A tyrosine sits in a loop of the archaeal DUF59 domain-containing protein, just ahead of a cysteine and two prolines that lead into a helix. This stretch and its neighbours form the target site for a 63-residue minibinder.

Target sequence: MSTEQVDVREVQRQVSKVVDPEIGMPIVEMNLIDKLDIKGGEVDVEYHATTQYCPPVFALKISQDIRDGLMQVKGVNSVKVVVTGHYFADAINRQVNKPSTDQGAPPAEAPKQ

Starting binder: GSPDEELIIFYEYFLKQLIFMLNTLKNGISPEQLESFYELFREIFPDFGEEAVEVLERFFRRR

A model of the two together, with the target as the first chain:
Amino acid sequence: MSTEQVDVREVQRQVSKVVDPEIGMPIVEMNLIDKLDIKGGEVDVEYHATTQYCPPVFALKISQDIRDGLMQVKGVNSVKVVVTGHYFADAINRQVNKPSTDQGAPPAEAPKQ
Amino acid sequence: GSPDEELIIFYEYFLKQLIFMLNTLKNGISPEQLESFYELFREIFPDFGEEAVEVLERFFRRR
């Protein structure tokens, strides 16, 4: 029986692609990652903002980029991303960790008006 | 530290950064991500949220 395991190198590689959208520097090089926990198919990431006053959309984009990148790693079934040290951290974390609308894209298109 | 300083910083950065951010992100952001940005703005800036979303939708929809 082979054990399905998340490849830690792939997790680290995906996280290393995430950049601060204002500076363009990888967040790992900015030492922002505080926790990277892999437990079966679940990945938990915590990072801190460089300042509590940074534009909230920058933090939301960083969190979404982490989640989207890690969801591409084989064996990853769920990703939770938490930012700390931001004035609006609770709202940002709620937005990024919302359950997606269930399984796959709905077939119905949005109405025209 | 004064709460008024925090509010002033949010006003100055929010408006200037909102337009710049969304203009920069439109090439690298999905429609679902953009919608969550609108929800975030409405939640944390209720006085600005509706007007800001209206402007941004006109900007991204067409010119």

The binder's helix 1 initially rests against the target's Y53, P55, V57, F58, Y87 and F88. Helix 2 covers a hydrophobic patch around target P56 and L60, with polar links to Q64, R94 and K98.

Every structure and outcome here is a computer prediction, and nothing is measured. Each candidate makes substitutions in the incumbent, the best binder so far, and is judged against it.

## Candidate 1

Should we worry that F20W might wreck binding?

Prediction: No, binding looks about the same. On the binder's helix 1, F20 has no lasting contact, while the larger tryptophan reaches target F58. That brings no clear benefit, so the starting design stays.

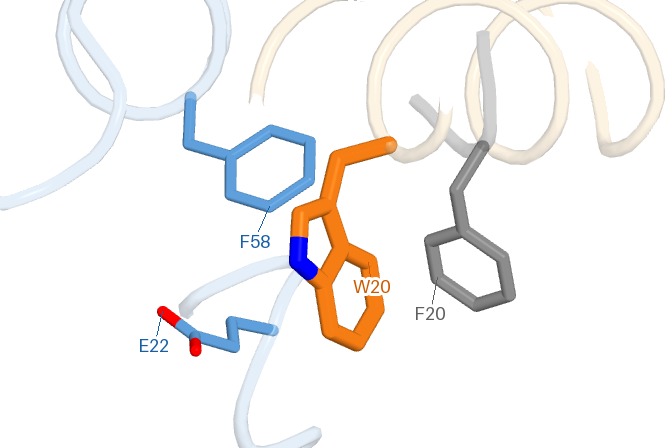
F20W near target E22 and F58, with the old side chain gray, the new one orange and target residues blue. The close-ups each come from a single predicted structure, whose polar contacts are dashed; some don't hold up in repeat predictions, and the text doesn't count them.

## Candidate 2

Is F14S+M21L+S36G likely to gain or lose affinity?

Prediction: Likely to gain, making it the incumbent. On helix 1, leucine keeps methionine's contacts with target V57 and F58 and adds P21, while S14 only grazes P56. On helix 2, glycine gives up serine's hydrogen bond to target Q64. The binder shifts, bringing its L18 against V57 and its Q33 to K61 and D65. Smaller side chains may allow better seating, though no substitution is tested alone.

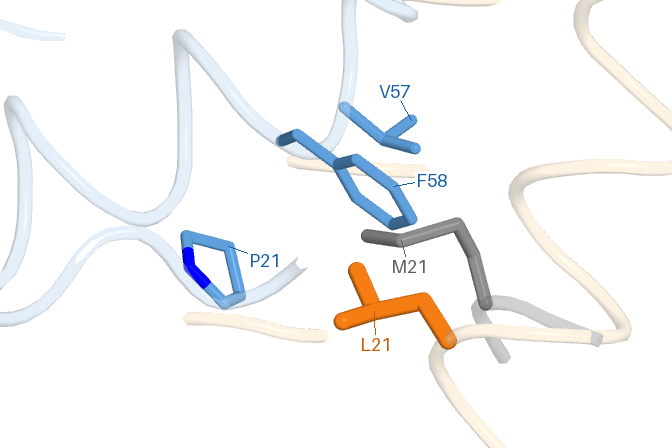
M21L beside target P21, V57 and F58.

## Candidate 3

What effect does F20W have on this incumbent?

Prediction: Favourable; binding improves, and W20 is kept. Binder F20 now already touches target F58, and tryptophan extends that contact to P21 and E22. The shifted binder seems to put this loop within reach of the broader ring, showing how a substitution's value can depend on its background.

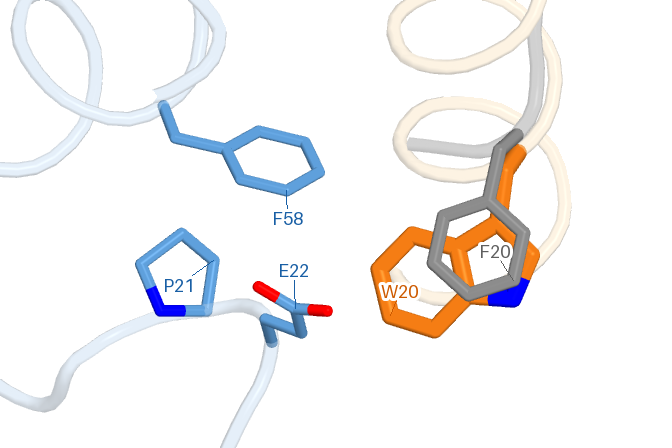
F20W with target P21, E22 and F58.

## Candidate 4

How does Q17H+L25Y+E43M change binding?

Prediction: It boosts binding, and all three carry forward. Binder H17 lies against target P55 and F58, as glutamine did. Y25 keeps leucine's contact with target K61, leans on P21 and hydrogen-bonds to its backbone, which leucine's side chain cannot do. That may outweigh the salt bridge to target R94 lost on helix 2, where M43 retains only the A91 contact.

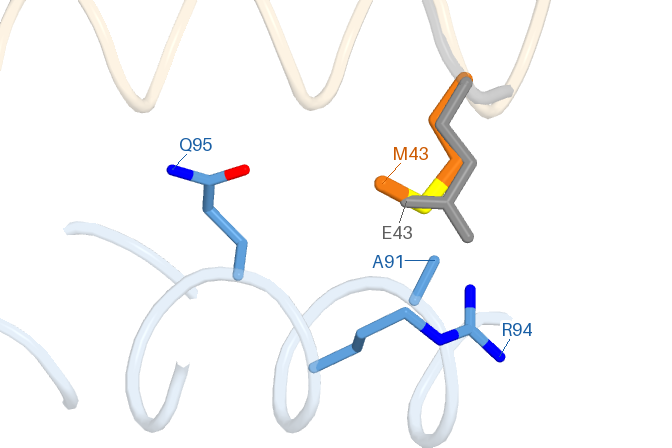
E43M near target A91, R94 and Q95.

## Candidate 5

Is there reason to fear E12R+G28Q+F37I+M43E?

Prediction: No, it should enhance binding, and it takes over. Binder E43 restores the salt bridge to target R94. Loop residue Q28 hydrogen-bonds through its backbone to target K61. I37 keeps phenylalanine's hold on V57 and L60 but releases K61, and position 12 stays off the interface. The polar additions, including binder Q33 bonding to target D68, may explain the gain.

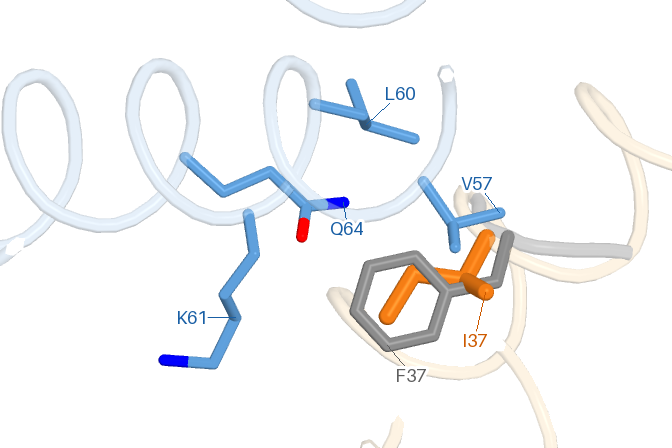
F37I among target V57, L60, K61 and Q64.

## Candidate 6

Would H17V+Y25F+Q33Y raise or lower affinity?

Prediction: Affinity likely falls sharply. Without its hydroxyl, binder F25 loses target P21. Y33 trades glutamine's hydrogen bonds with target Q64, D65 and D68 for one to the V57 backbone, plus packing against L60 and K61. V17 keeps histidine's partners and adds V57, so the lost polar links are the likelier cause.

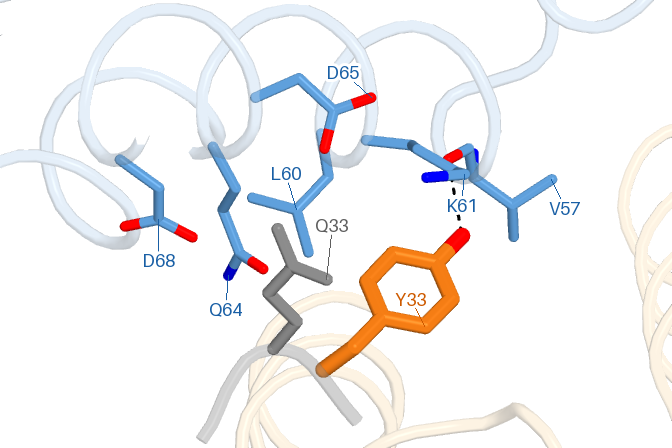
Q33Y with target V57, K61, Q64, D65 and D68.

## Candidate 7

How would you characterise the effect of L18Y?

Prediction: Unfavourable; binding suffers. Both side chains touch target V57 from helix 1, while binder E39 loses its hydrogen bond to target Q95. The ring may be awkwardly large here, but the contacts offer no clear explanation.

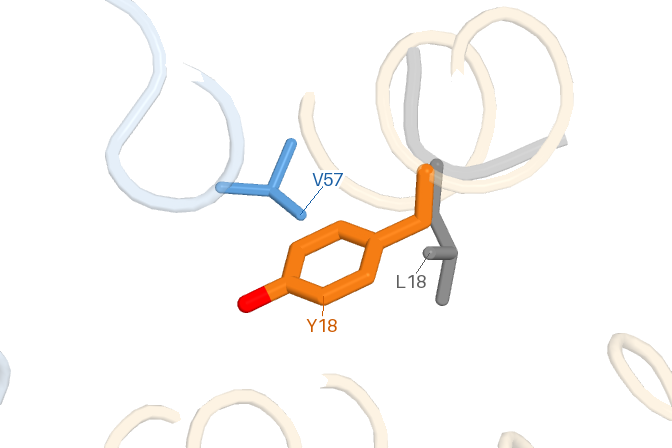
L18Y beside target V57, with the old binder laid onto the new pose.

## Candidate 8

What does E32R+Q33L+I44Y do to binding?

Prediction: It erodes binding severely, and the binder shifts. All three sit on helix 2. R32 bonds to the target backbone at V96 and K98 but brings its positive charge near R67. L33 packs around target Q64, unable to form glutamine's side-chain hydrogen bonds. Y44 abandons isoleucine's place against target P56 and F88 for A91. Any of these could contribute.

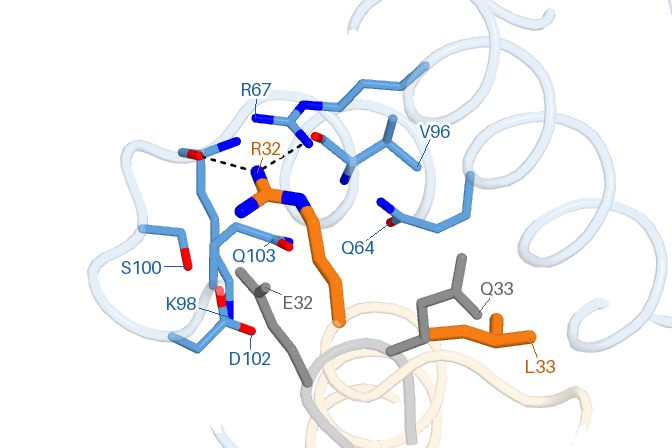
E32R and Q33L near target Q64, R67, V96 and K98, with the old binder laid onto the new pose.

## Candidate 9

Should Y13I+G36A worry us?

Prediction: Yes, binding is expected to worsen greatly. Binder Y13 rests on target P55, which isoleucine misses. A36, like glycine, only brushes target L60, Q64 and Q95, yet the binder's hydrogen bonds to K61 and Q95 disappear. Even an added methyl might unsettle helix 2, though the two effects cannot be separated.

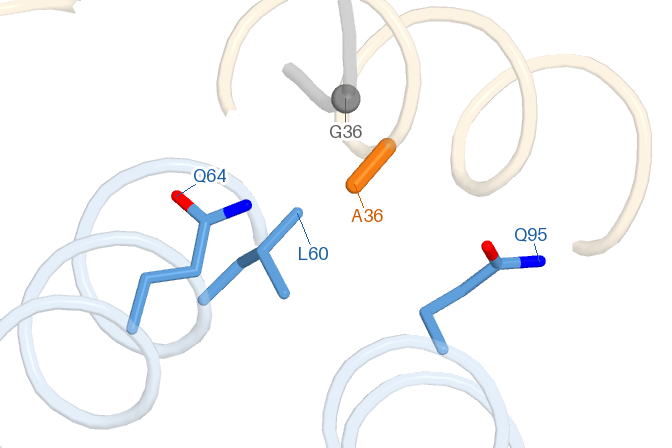
G36A facing target L60, Q64 and Q95.

## Candidate 10

Is W20Y+L40Y likely to win or lose affinity?

Prediction: Likely to lose a great deal. Binder Y20 keeps target F58 but lets go of P21 and E22. L40 nestles among target P56, L60, A91 and I92, whereas tyrosine meets only V57 and L60. The binder shifts and its I44 leaves P56, suggesting the patch cannot accommodate the ring.

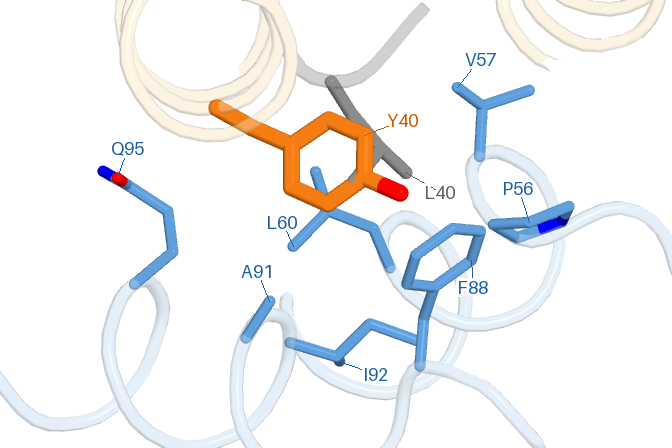
L40Y among target P56, V57, L60, A91 and I92.

## Candidate 11

What is the effect of D4E+F10M+Y13P+W20F?

Prediction: Strongly unfavourable for binding. Along helix 1, position 4 stays clear of the target, M10 keeps F88 but drops P56, and P13 loses tyrosine's contact with P55. Binder F20 gives up target P21 and E22. Proline also lacks the backbone hydrogen a helix needs, so it may distort this one.

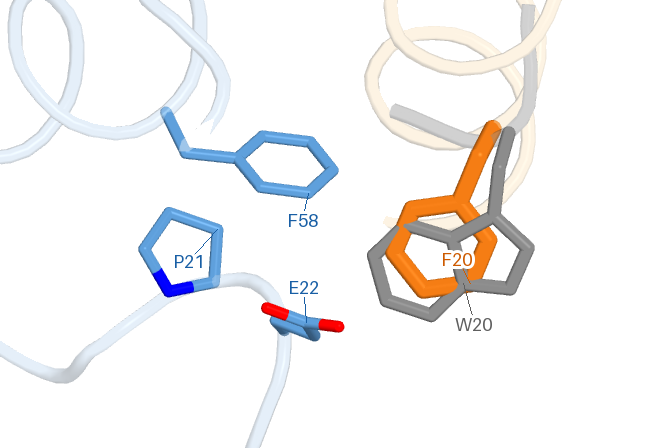
W20F with target P21, E22 and F58.

## Candidate 12

How does binding respond to F10A+I37V+E43A?

Prediction: It weakens drastically. Each binder side chain shrinks: A10 loses target P56 and F88, V37 keeps L60 but misses V57, and A43 cannot pair with R94. Thinner packing on both helices is a plausible cause.

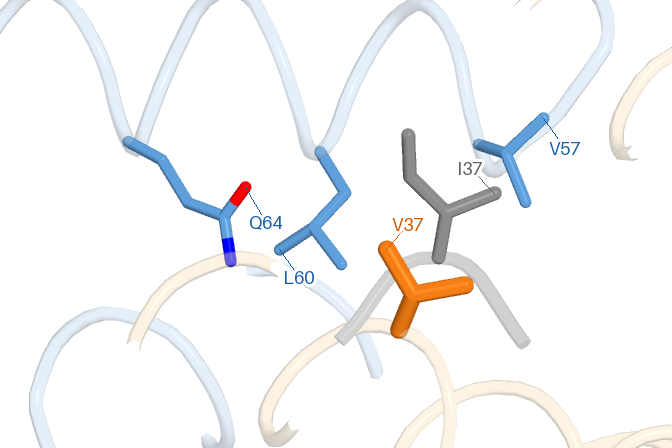
I37V near target V57, L60 and Q64.

## Candidate 13

Could F10M+H17E+F41S+F48Y wreck binding?

Prediction: Yes, binding should be far weaker. Binder M10 keeps target P56 and F88 and adds Y53, which binder E6 and L7 also reach. However, E17 puts a charge where histidine met the nonpolar target P55 and F58. Positions 41 and 48 have little or no target contact, though replacing F41 with serine might loosen the binder's own core.

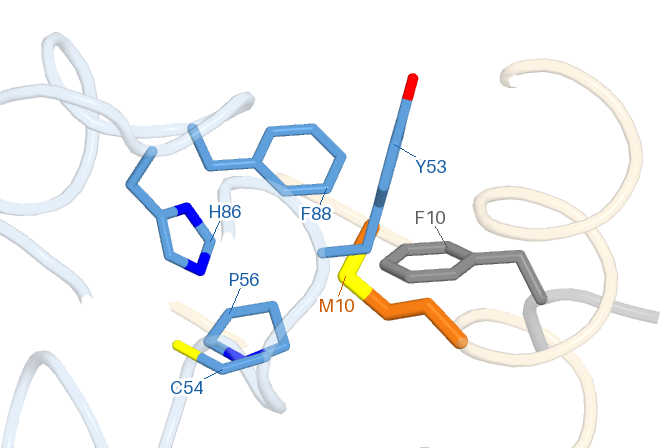
F10M with target Y53, P56 and F88.

## Candidate 14

Does affinity rise or fall with Y13A+L18Y?

Prediction: It likely falls steeply. Binder A13 loses target P55, and Y18 moves from leucine's partner V57 to P55 and F58. The binder shifts, pulling its F10 off P56 and F88 and its H17 off P55. The new ring may be displacing helix 1 as tyrosine 13's support disappears.

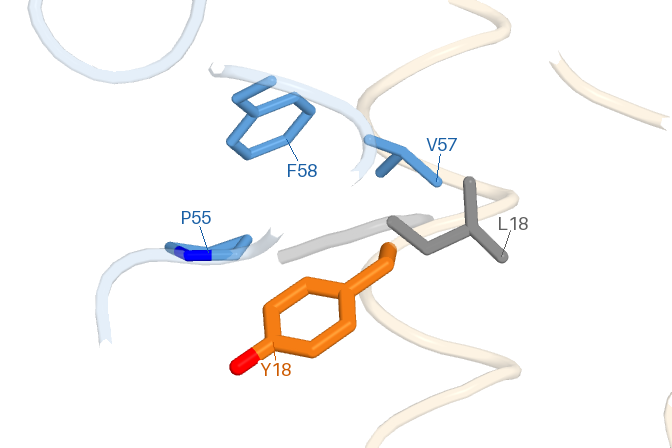
L18Y near target P55, V57 and F58.

## Candidate 15

How should we rate the effect of F10E+L21R+E32R?

Prediction: Highly unfavourable; binding suffers badly. Binder E10 loses target P56 and F88. R21 swaps leucine's packing on target P21, V57 and F58 for hydrogen bonds to the P21 and E22 backbone, while R32 again approaches the like-charged R67. The binder shifts, probably because charges suit these hydrophobic surfaces poorly.

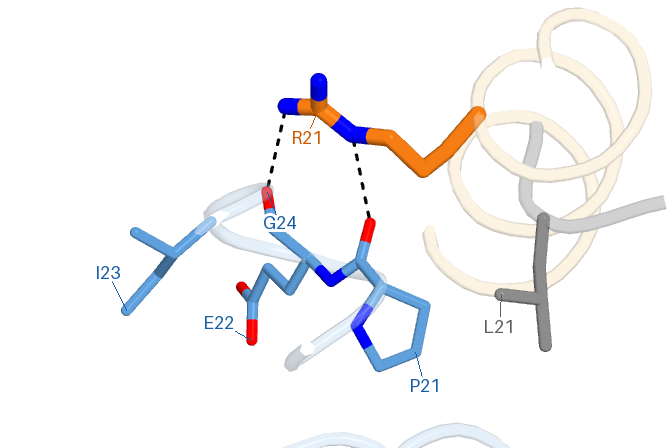
L21R by target P21 and E22, with the old binder laid onto the new pose.

## Candidate 16

How does F10M+V53R alter binding?

Prediction: It strengthens binding, and both are kept. Flexible M10 retains phenylalanine's partners, target P56 and F88, and adds Y53. Binder E6 and L7 also settle against that tyrosine, with L7 reaching Y87, although binder Y13 and L18 lose their contacts. Binder position 53, on helix 3, stays off the interface, so an indirect contribution remains possible. Candidate 13 shows the same new packing, which suggests its other substitutions were responsible for that loss.

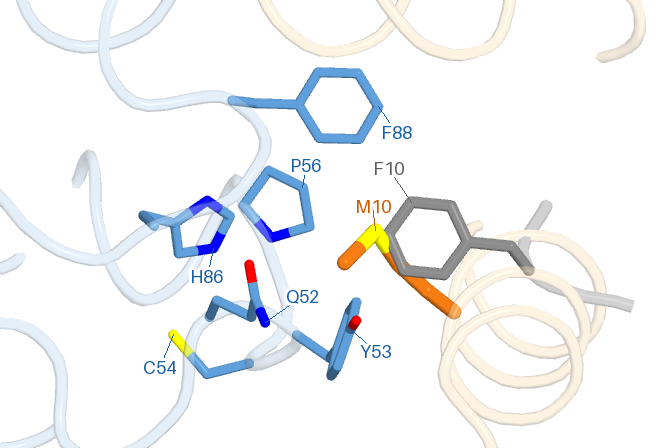
F10M beside target Y53, P56 and F88.

## What this target wants

Candidate 16 is the best overall, with a confidently modelled interface and predicted binding far better than the start. It carries F10M+E12R+F14S+Q17H+F20W+M21L+L25Y+G28Q+S36G+F37I+V53R.

Final binder: GSPDEELIIMYRYSLKHLIWLLNTYKNQISPEQLEGIYELFREIFPDFGEEAREVLERFFRRR

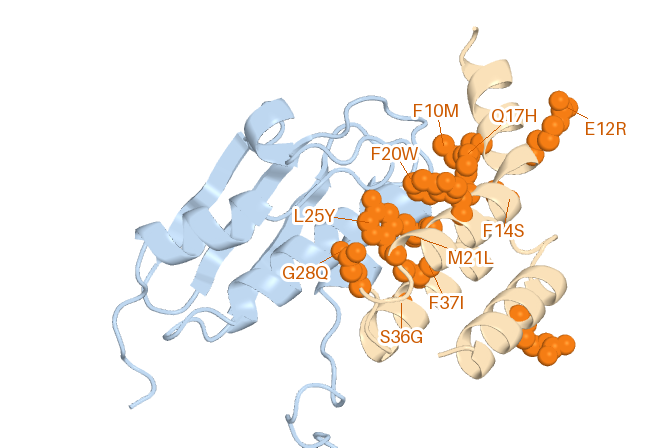
The final complex, with the target pale blue, the binder pale orange and side chains that differ from the start as orange spheres.

On the binder's helix 1, the predictions favor a sizeable hydrophobic residue at 10 for target Y53, P56 and F88, and an uncharged one at 17 against P55 and F58. Tryptophan at 20, leucine at 21 and tyrosine at 25 together cover the target's P21 loop and nearby F58.

On helix 2, they favor aliphatic side chains at 37, 40 and 44 over target P56, V57 and L60, with glycine at 36. Around them, binder Q33 hydrogen-bonds to target Q64, D65 and D68, while binder E39 and E43 pair with K98 and R94.

The predictions disfavor tyrosine at binder position 18. With less certainty, since these changes come in groups, they also argue against tyrosine at 40 or 44, charges at 10, 17 or 21, arginine at 32, replacing Y13, and removing the hydrogen-bonding groups of Y25 and Q33.